# Substitutions in a minibinder against NirD

A cysteine, set in a strand between an alanine and a serine, is the most distinctive residue of this site on NirD, the small subunit of nitrite reductase from Mycobacteriales. The binder was a miniprotein of 75 residues.

Target sequence: MTVVDTPAVGSREHTMSDARRNTVADGRLEWTSACSLRHLIPGRGVAVLLRGGEQVALFLLEDGSLRALGNIDPYGNAAVMSRGLVGDRGGEPTVASPLLKQVFSLIDGRCLDDESVRLPVYDVRVWGGVVQVHSVLRRTSA

Starting binder: MLIIEIEKVEEGVYLVFVRDGDDQKLIVAEFDEEEKELIVYAAGFKSKSMKEAVKKLVKVLKKDYPDVPIKIKEV

The predicted pose of the binder on its target:
Amino acid sequence: MTVVDTPAVGSREHTMSDARRNTVADGRLEWTSACSLRHLIPGRGVAVLLRGGEQVALFLLEDGSLRALGNIDPYGNAAVMSRGLVGDRGGEPTVASPLLKQVFSLIDGRCLDDESVRLPVYDVRVWGGVVQVHSVLRRTSA
Amino acid sequence: MLIIEIEKVEEGVYLVFVRDGDDQKLIVAEFDEEEKELIVYAAGFKSKSMKEAVKKLVKVLKKDYPDVPIKIKEV
Repeated sequence: MTVVDTPAVGSREHTMSDARRNTVADGRLEWTSACSLRHLIPGRGVAVLLRGGEQVALFLLEDGSLRALGNIDPYGNAAVMSRGLVGDRGGEPTVASPLLKQVFSLIDGRCLDDESVRLPVYDVRVWGGVVQVHSVLRRTSA
Repeated sequence: MLIIEIEKVEEGVYLVFVRDGDDQKLIVAEFDEEEKELIVYAAGFKSKSMKEAVKKLVKVLKKDYPDVPIKIKEV
């Protein structure tokens, strides 16, 4: 087991040379409030603007879990994923783009029919009844 | 049907939930301690329903914080 890996590709949050990025103890600068949990409807998405300008599609699933991925459909280059059709394949939760019908995993963002395509995924938490999405933007991998 | 709900979730932090048919969007406004202003994050949402939501939010912000400047990020 290698204890010292290079930082994750495209990530600088865990490198020692970039300690400046670990700046907020209370988490408000790293987390964007998205909605009150009571506003979410299982199986439906909401589009959220993060502080850095990235649009995120946030979904509440039937099992109560929360998932978030990029709102830009990479095939149509349009911000529509929050209006996508939620489903599953073999128990893995998915969302299908409303435009071009490609299906993406809500777990890791991969396109199920084209493993070369992946949407960014975002951490989600509930704090004080408010759903929050991680607001510090990482470079997305396609 | 257009639904606009504005919620103050803590001092200086507001959420605006907008439902317009099957389309659901959220915008946030929060106080920026460094700039001493309220910032409304609405860039990228340019529909009539979102413009109406921002207008309603600004009225609430001016009522709650009459002496604090409001900056809207692209409406």

Every complex described here was modeled, and every binding outcome is a prediction drawn from those models, with nothing measured. Each mutant carried one substitution and was compared with the parent sequence, meaning the best design up to that point. The starting binder had no reliable placement on the target.

## V28N

The predicted effect of V28N was positive, and this mutant became the parent sequence. Position 28 lay in the binder's third strand, where the new asparagine only brushed Thr32, Ser33 and Leu49 of the target. Asparagine is close to valine in size but offers a hydrogen-bonding amide, which may have suited this partly polar spot. With such light contacts and no dependable earlier pose, the reason for the gain remained uncertain.

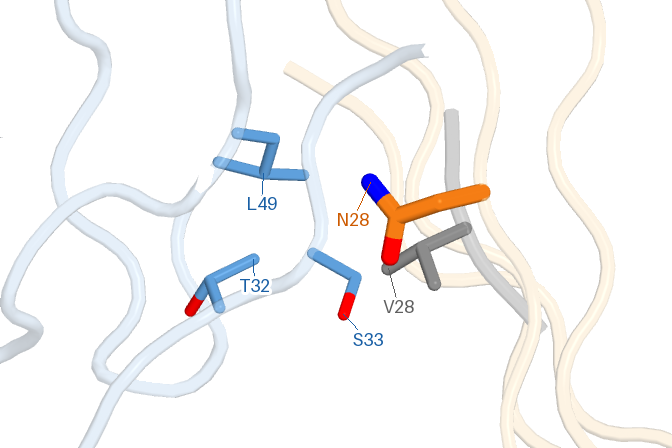
V28N near Thr32, Ser33 and Leu49, with the old side chain in gray, the new one in orange and target residues in blue. These views use one predicted model apiece and draw its polar contacts as dashes; some don't hold up in repeat predictions, and the text doesn't count them.

## L26A

L26A had a strongly positive predicted effect and was carried forward. Leu26, also in the third strand, had rested against the target's Ala34, Cys35 and Val46. Alanine gave up that packing, and its backbone formed a hydrogen bond with the backbone of target Ala47. Elsewhere, binder Glu5 settled against His39, Phe17 met Val46, and Gly21 made a backbone hydrogen bond to Arg44.

The leucine had probably acted as a spacer. Strands can pair only when their backbones come close, so trimming a side chain can be worth more than the hydrophobic contact it provided.

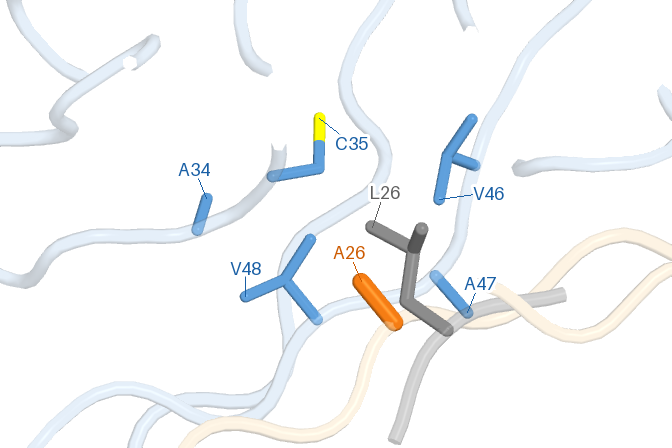
L26A with target residues Ala34, Cys35, Val46, Ala47 and Val48.

## L15E

For L15E the predicted effect was strongly negative, and the parent sequence was kept. Leu15, in the binder's second strand, had covered the target's Ser33, Cys35 and Val130. With glutamate there, the binder no longer had a credible pose. Burying a carboxylate means stripping away its water, and this largely nonpolar patch likely offered little in return.

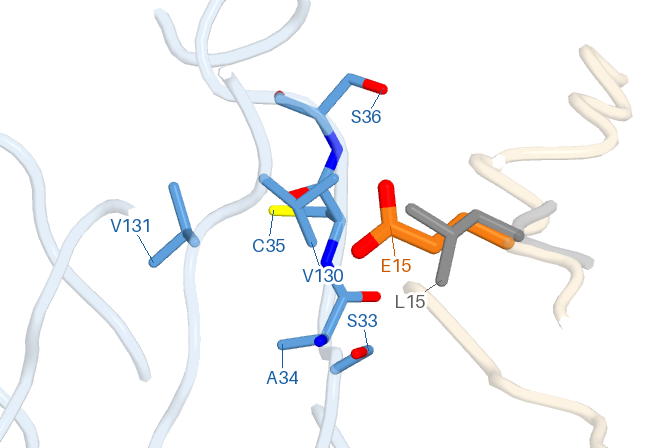
L15E laid onto the parent's pose, with target Ser33, Ala34, Cys35, Ser36, Val130 and Val131.

## A26F

A26F was rejected, with a large negative predicted effect. Phenylalanine packed against the target's Cys35, His39, Leu40 and Val46, but the backbone hydrogen bond from position 26 to Ala47 disappeared and the binder shifted. Binder Glu5 came off His39, Phe17 came off Val46, and Arg19 moved away from Arg44. The ring found hydrophobic partners, apparently at the cost of prying the paired strands apart.

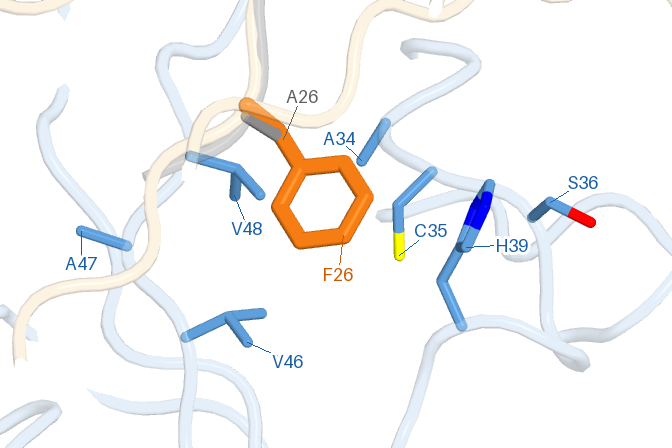
A26F beside Ala34, Cys35, Ser36, His39, Val46, Ala47 and Val48 of the target.

## A43V

With A43V the predicted effect was positive, giving a new parent sequence. Ala43, in the fourth strand, had touched the target's Leu49 and Gln55. Valine kept those contacts and reached Ala47 and Val48 too. Binder Ala26 now also lay against Val48, and Asn28 formed a hydrogen bond to the backbone of Leu49.

Valine is branched, hydrophobic and comfortable in a strand. It seems to have filled spare room beside the target's strand and helped the neighboring binder residues seat themselves.

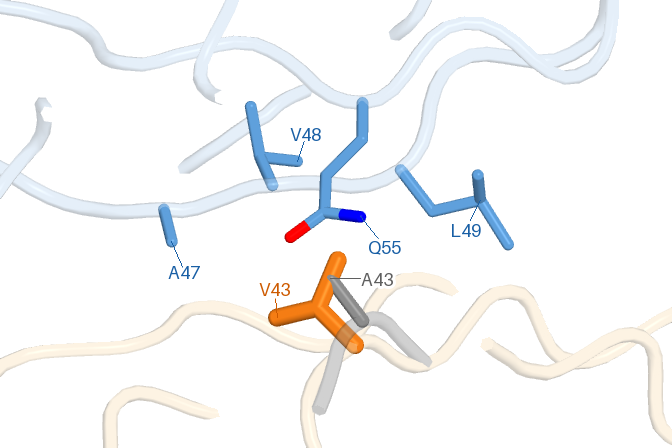
A43V with target Ala47, Val48, Leu49 and Gln55.

## V75A

V75A was predicted to be neutral and was not adopted. Val75, the binder's last residue, in the fifth strand, had leaned on target Leu49 and Gln55. Alanine retained only Leu49, while binder Arg19 picked up a hydrogen bond to the backbone of target His39. Either the Gln55 contact at this end of the chain was worth little, or the new bond offset its loss.

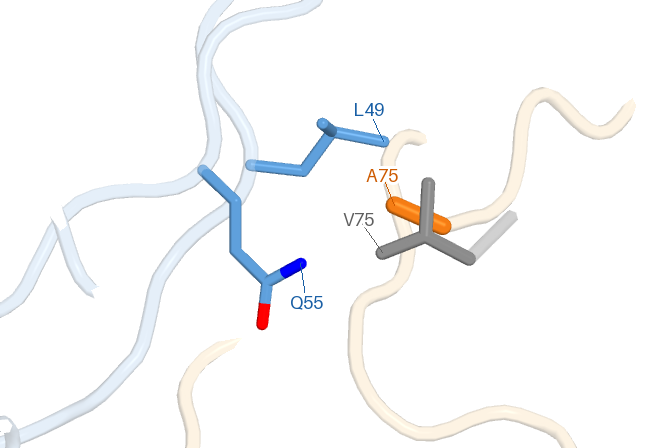
V75A next to the target's Leu49 and Gln55.

## E7K

The charge reversal E7K had a negative predicted effect, so glutamate stayed. In the first strand, Glu7 had made a hydrogen bond to target Ser36 and a salt bridge with Arg38. Lysine lost both and placed a positive charge near the arginine. The bond from binder Asn28 to the Leu49 backbone also went. Trading attraction for repulsion was the likeliest cause.

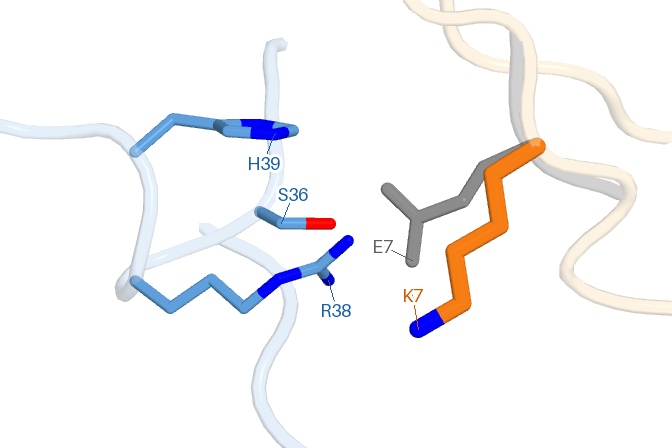
E7K facing target Ser36, Arg38 and His39.

## L15H

The prediction for L15H was strongly negative, leaving the parent sequence unchanged. Like leucine, histidine packed against the target's Ser33, Cys35 and Val130. It also reached Ala34 and made hydrogen bonds to Ser33 and to the backbones of Ser33 and Ser36.

These added contacts did not explain the result. One possibility is that burying a polar, rigid ring cost more than its hydrogen bonds repaid, which would fit the preference for leucine over glutamate.

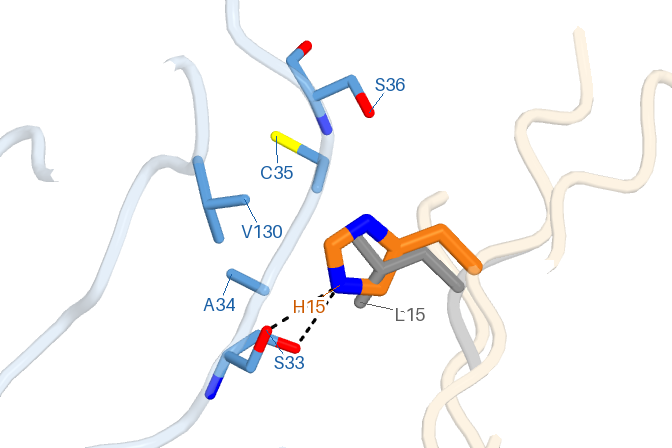
L15H among target residues Ser33, Ala34, Cys35, Ser36 and Val130.

## I39V

I39V made essentially no difference to the prediction and was set aside. Binder position 39 lay in the fourth strand, and neither isoleucine nor valine had a lasting contact with the target. Both are branched hydrophobic residues suited to strands, so this was a mild change away from the interface.

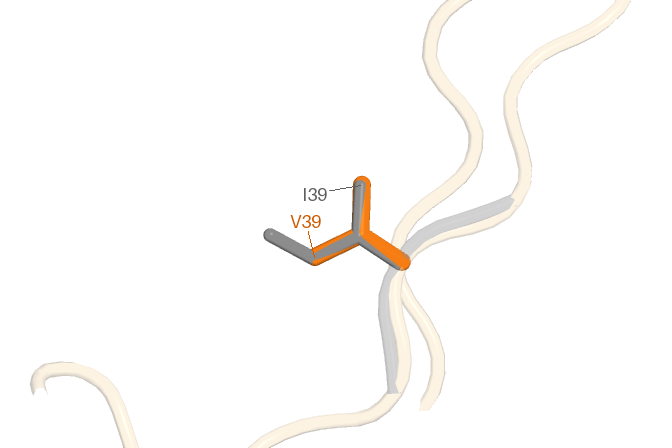
I39V with the parent laid onto the mutant's pose and no target residue near enough to draw.

## F17L

The predicted effect of F17L was neutral, and phenylalanine was retained. Phe17, in the second strand, had spanned the target's His39 and Val46, whereas leucine reached only His39. A smaller hydrophobic side chain seemed sufficient, suggesting that neither the aromatic ring nor its contact with Val46 was essential.

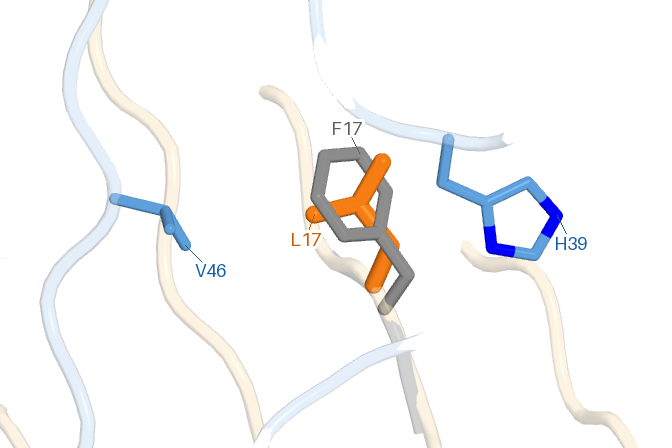
F17L with His39 and Val46 of the target.

## I27T

I27T came out negative in the prediction and was discarded. Ile27, in the third strand, had only grazed target Ala34, and threonine made no persistent contact. The larger changes were nearby: binder Ala26 left Val48, Val43 left Leu49, and Asn28 exchanged its bond to the Leu49 backbone for one to the Ser33 backbone. Binder Arg19 gained a bond to the His39 backbone.

Isoleucine may have supported the binder's own fold, holding this strand in position in a way the smaller, polar threonine could not.

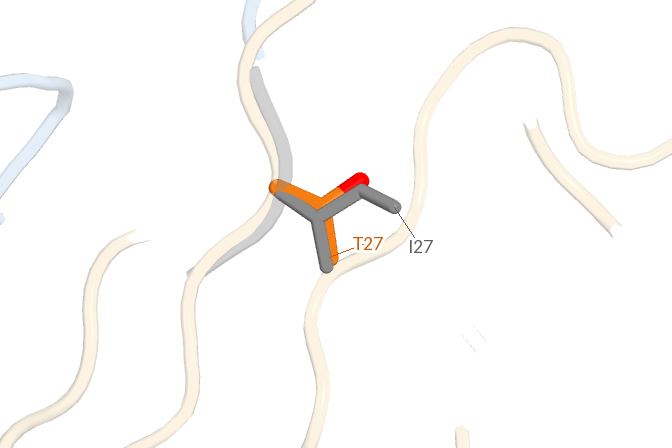
I27T, with no target residue close enough to be shown.

## L15D

A large negative effect was predicted for L15D, and leucine again stayed. The binder adopted a different pose, in which aspartate lay against target Trp127 and hydrogen-bonded to the backbones of Gly128 and Gly129, away from leucine's partners Ser33, Cys35 and Val130. Together with glutamate and histidine, this suggested that the original patch was a poor home for charged or polar groups.

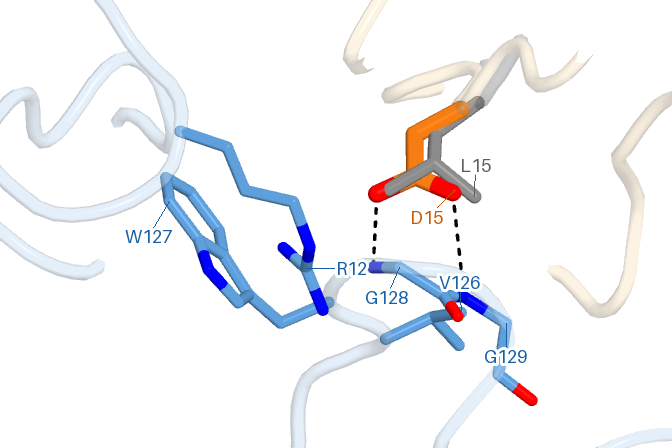
L15D with the parent laid onto the mutant's pose, showing target Arg12, Val126, Trp127, Gly128 and Gly129.

## Q24F

Q24F left the prediction about level and was not kept. Gln24, in the third strand, had packed against target Arg44 and Val46, bonded to the Gly45 backbone, and paired backbone to backbone with Ala47. Phenylalanine preserved the packing and the pairing, added Ile41 and lost the Gly45 bond. Binder Phe17 left Val46, and Arg19 drew away from Arg44. The gains and losses apparently balanced, with the strand pairing intact for either side chain.

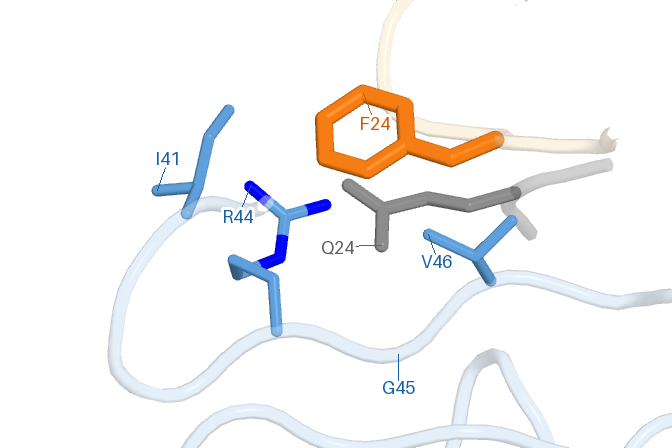
Q24F alongside target Ile41, Arg44, Gly45 and Val46.

## I27Y

For I27Y the predicted effect was negative, so the parent sequence stood. Tyrosine, like isoleucine, made only glancing contact with target Ala34. However, binder Asp22 lost its backbone hydrogen bond to Arg44, Ala26 lost Val48, and Asn28 lost its bond to Leu49. The last two losses had also occurred with threonine. Since a smaller and a larger replacement both unsettled the same neighbors, isoleucine's shape and hydrophobicity probably mattered indirectly.

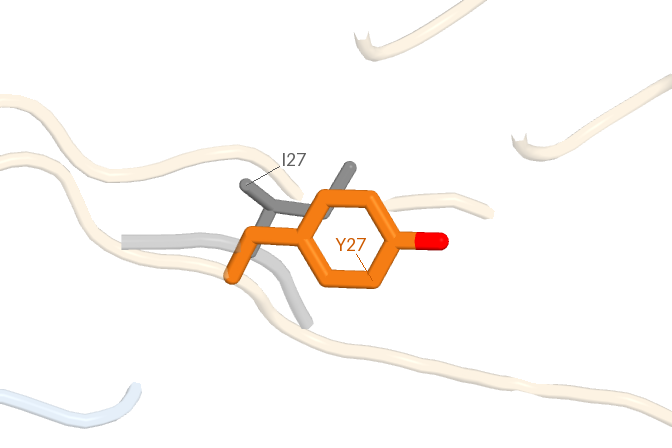
I27Y with the parent laid onto the mutant's pose and no target residue within drawing range.

## R19W

No appreciable effect was predicted for R19W, which was not carried forward. Arg19, in the second strand, had sat near the similarly charged Arg44 of the target. Tryptophan removed that pairing and rested on His39, while binder Phe17 gained Cys35 and Leu40. In exchange, Asp22 lost its backbone bond to Arg44, and Gln24 stopped packing against that arginine. Any relief from repulsion may have been small or canceled by these losses.

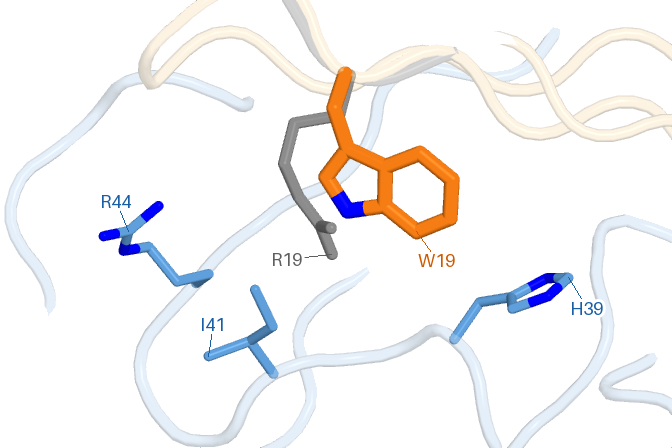
R19W near the target's His39, Ile41 and Arg44.

## A26N

The predicted effect of A26N was negative, and alanine remained. Asparagine kept the backbone bond to target Ala47 but packed against Ala34 and Cys35 in place of Val48. Binder Phe17 lost Val46, and Gln24 lost its packing on Arg44. With leucine, phenylalanine and asparagine all behind alanine, limited space was the simplest explanation, whether the side chain was polar or not.

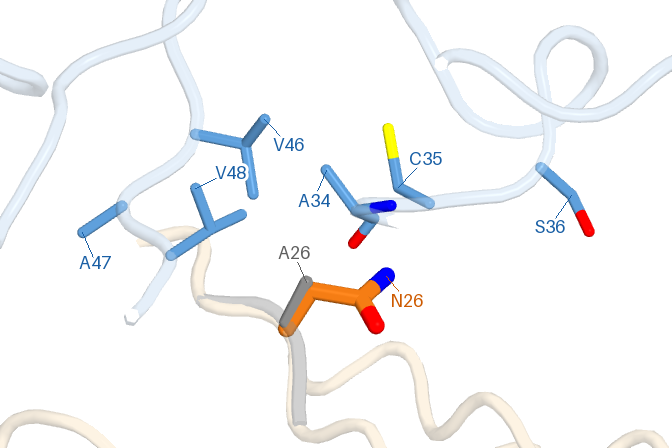
A26N with target Ala34, Cys35, Ser36, Val46, Ala47 and Val48.

## E74L

E74L was neutral in the prediction and was not taken up. Glu74, in the fifth strand, had just skimmed target Leu49, and leucine formed no stable contact. The position seemed too peripheral for a hydrophobic side chain to help.

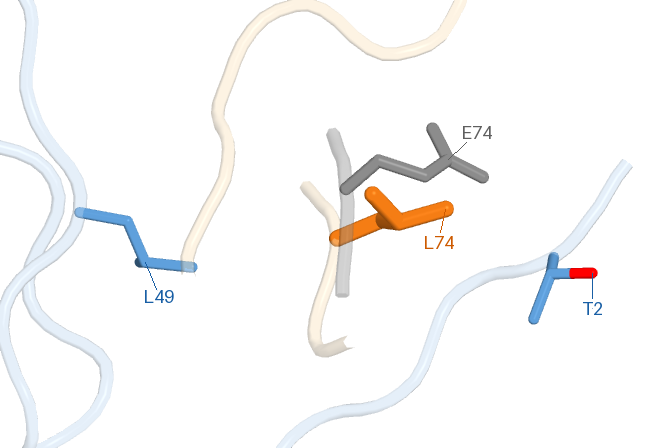
E74L with the target's Thr2 and Leu49.

## The final design and what NirD favored

The best design was V28N+L26A+A43V. It was predicted to be far better than the starting binder, with a confidently modeled interface.

Final binder: MLIIEIEKVEEGVYLVFVRDGDDQKAINAEFDEEEKELIVYAVGFKSKSMKEAVKKLVKVLKKDYPDVPIKIKEV

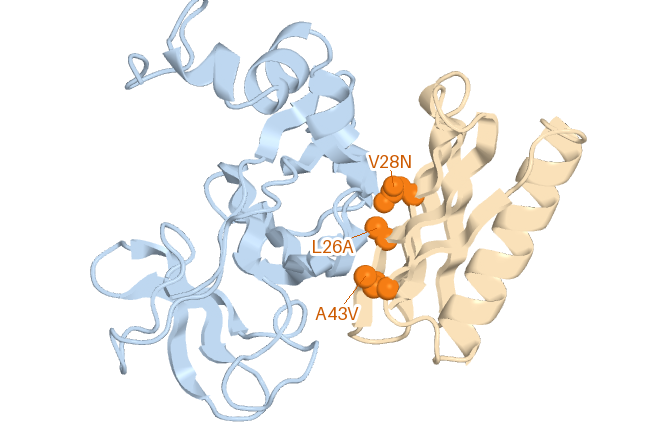
The whole final complex, with the target in pale blue, the binder in pale orange and the side chains that differ from the start as orange spheres.

The predictions favored a binder strand lying close along the target's, with the backbones of binder positions 24 and 26 bonded to Ala47. That called for a small residue, alanine, at 26, while 24 accepted glutamine or phenylalanine. Asparagine at 28 bonded to the Leu49 backbone, and isoleucine at 27 appeared to support the arrangement.

On either side, the models preferred aliphatic packing: leucine at 15 over the target's Ser33, Cys35 and Val130, and valine at 43 against Ala47, Val48, Leu49 and Gln55. They also favored an acidic residue at 7, facing Ser36 and Arg38. Binder Glu5 and Glu30 formed salt bridges with Arg38 and Arg51, and Tyr41 packed along Leu49 to Arg51, though these positions were never varied. The substitutions tried at 17, 19, 39, 74 and 75 mattered little.

The predictions argued against bulk at 26, polar or charged side chains at 15, a positive charge at 7, and threonine or tyrosine at 27.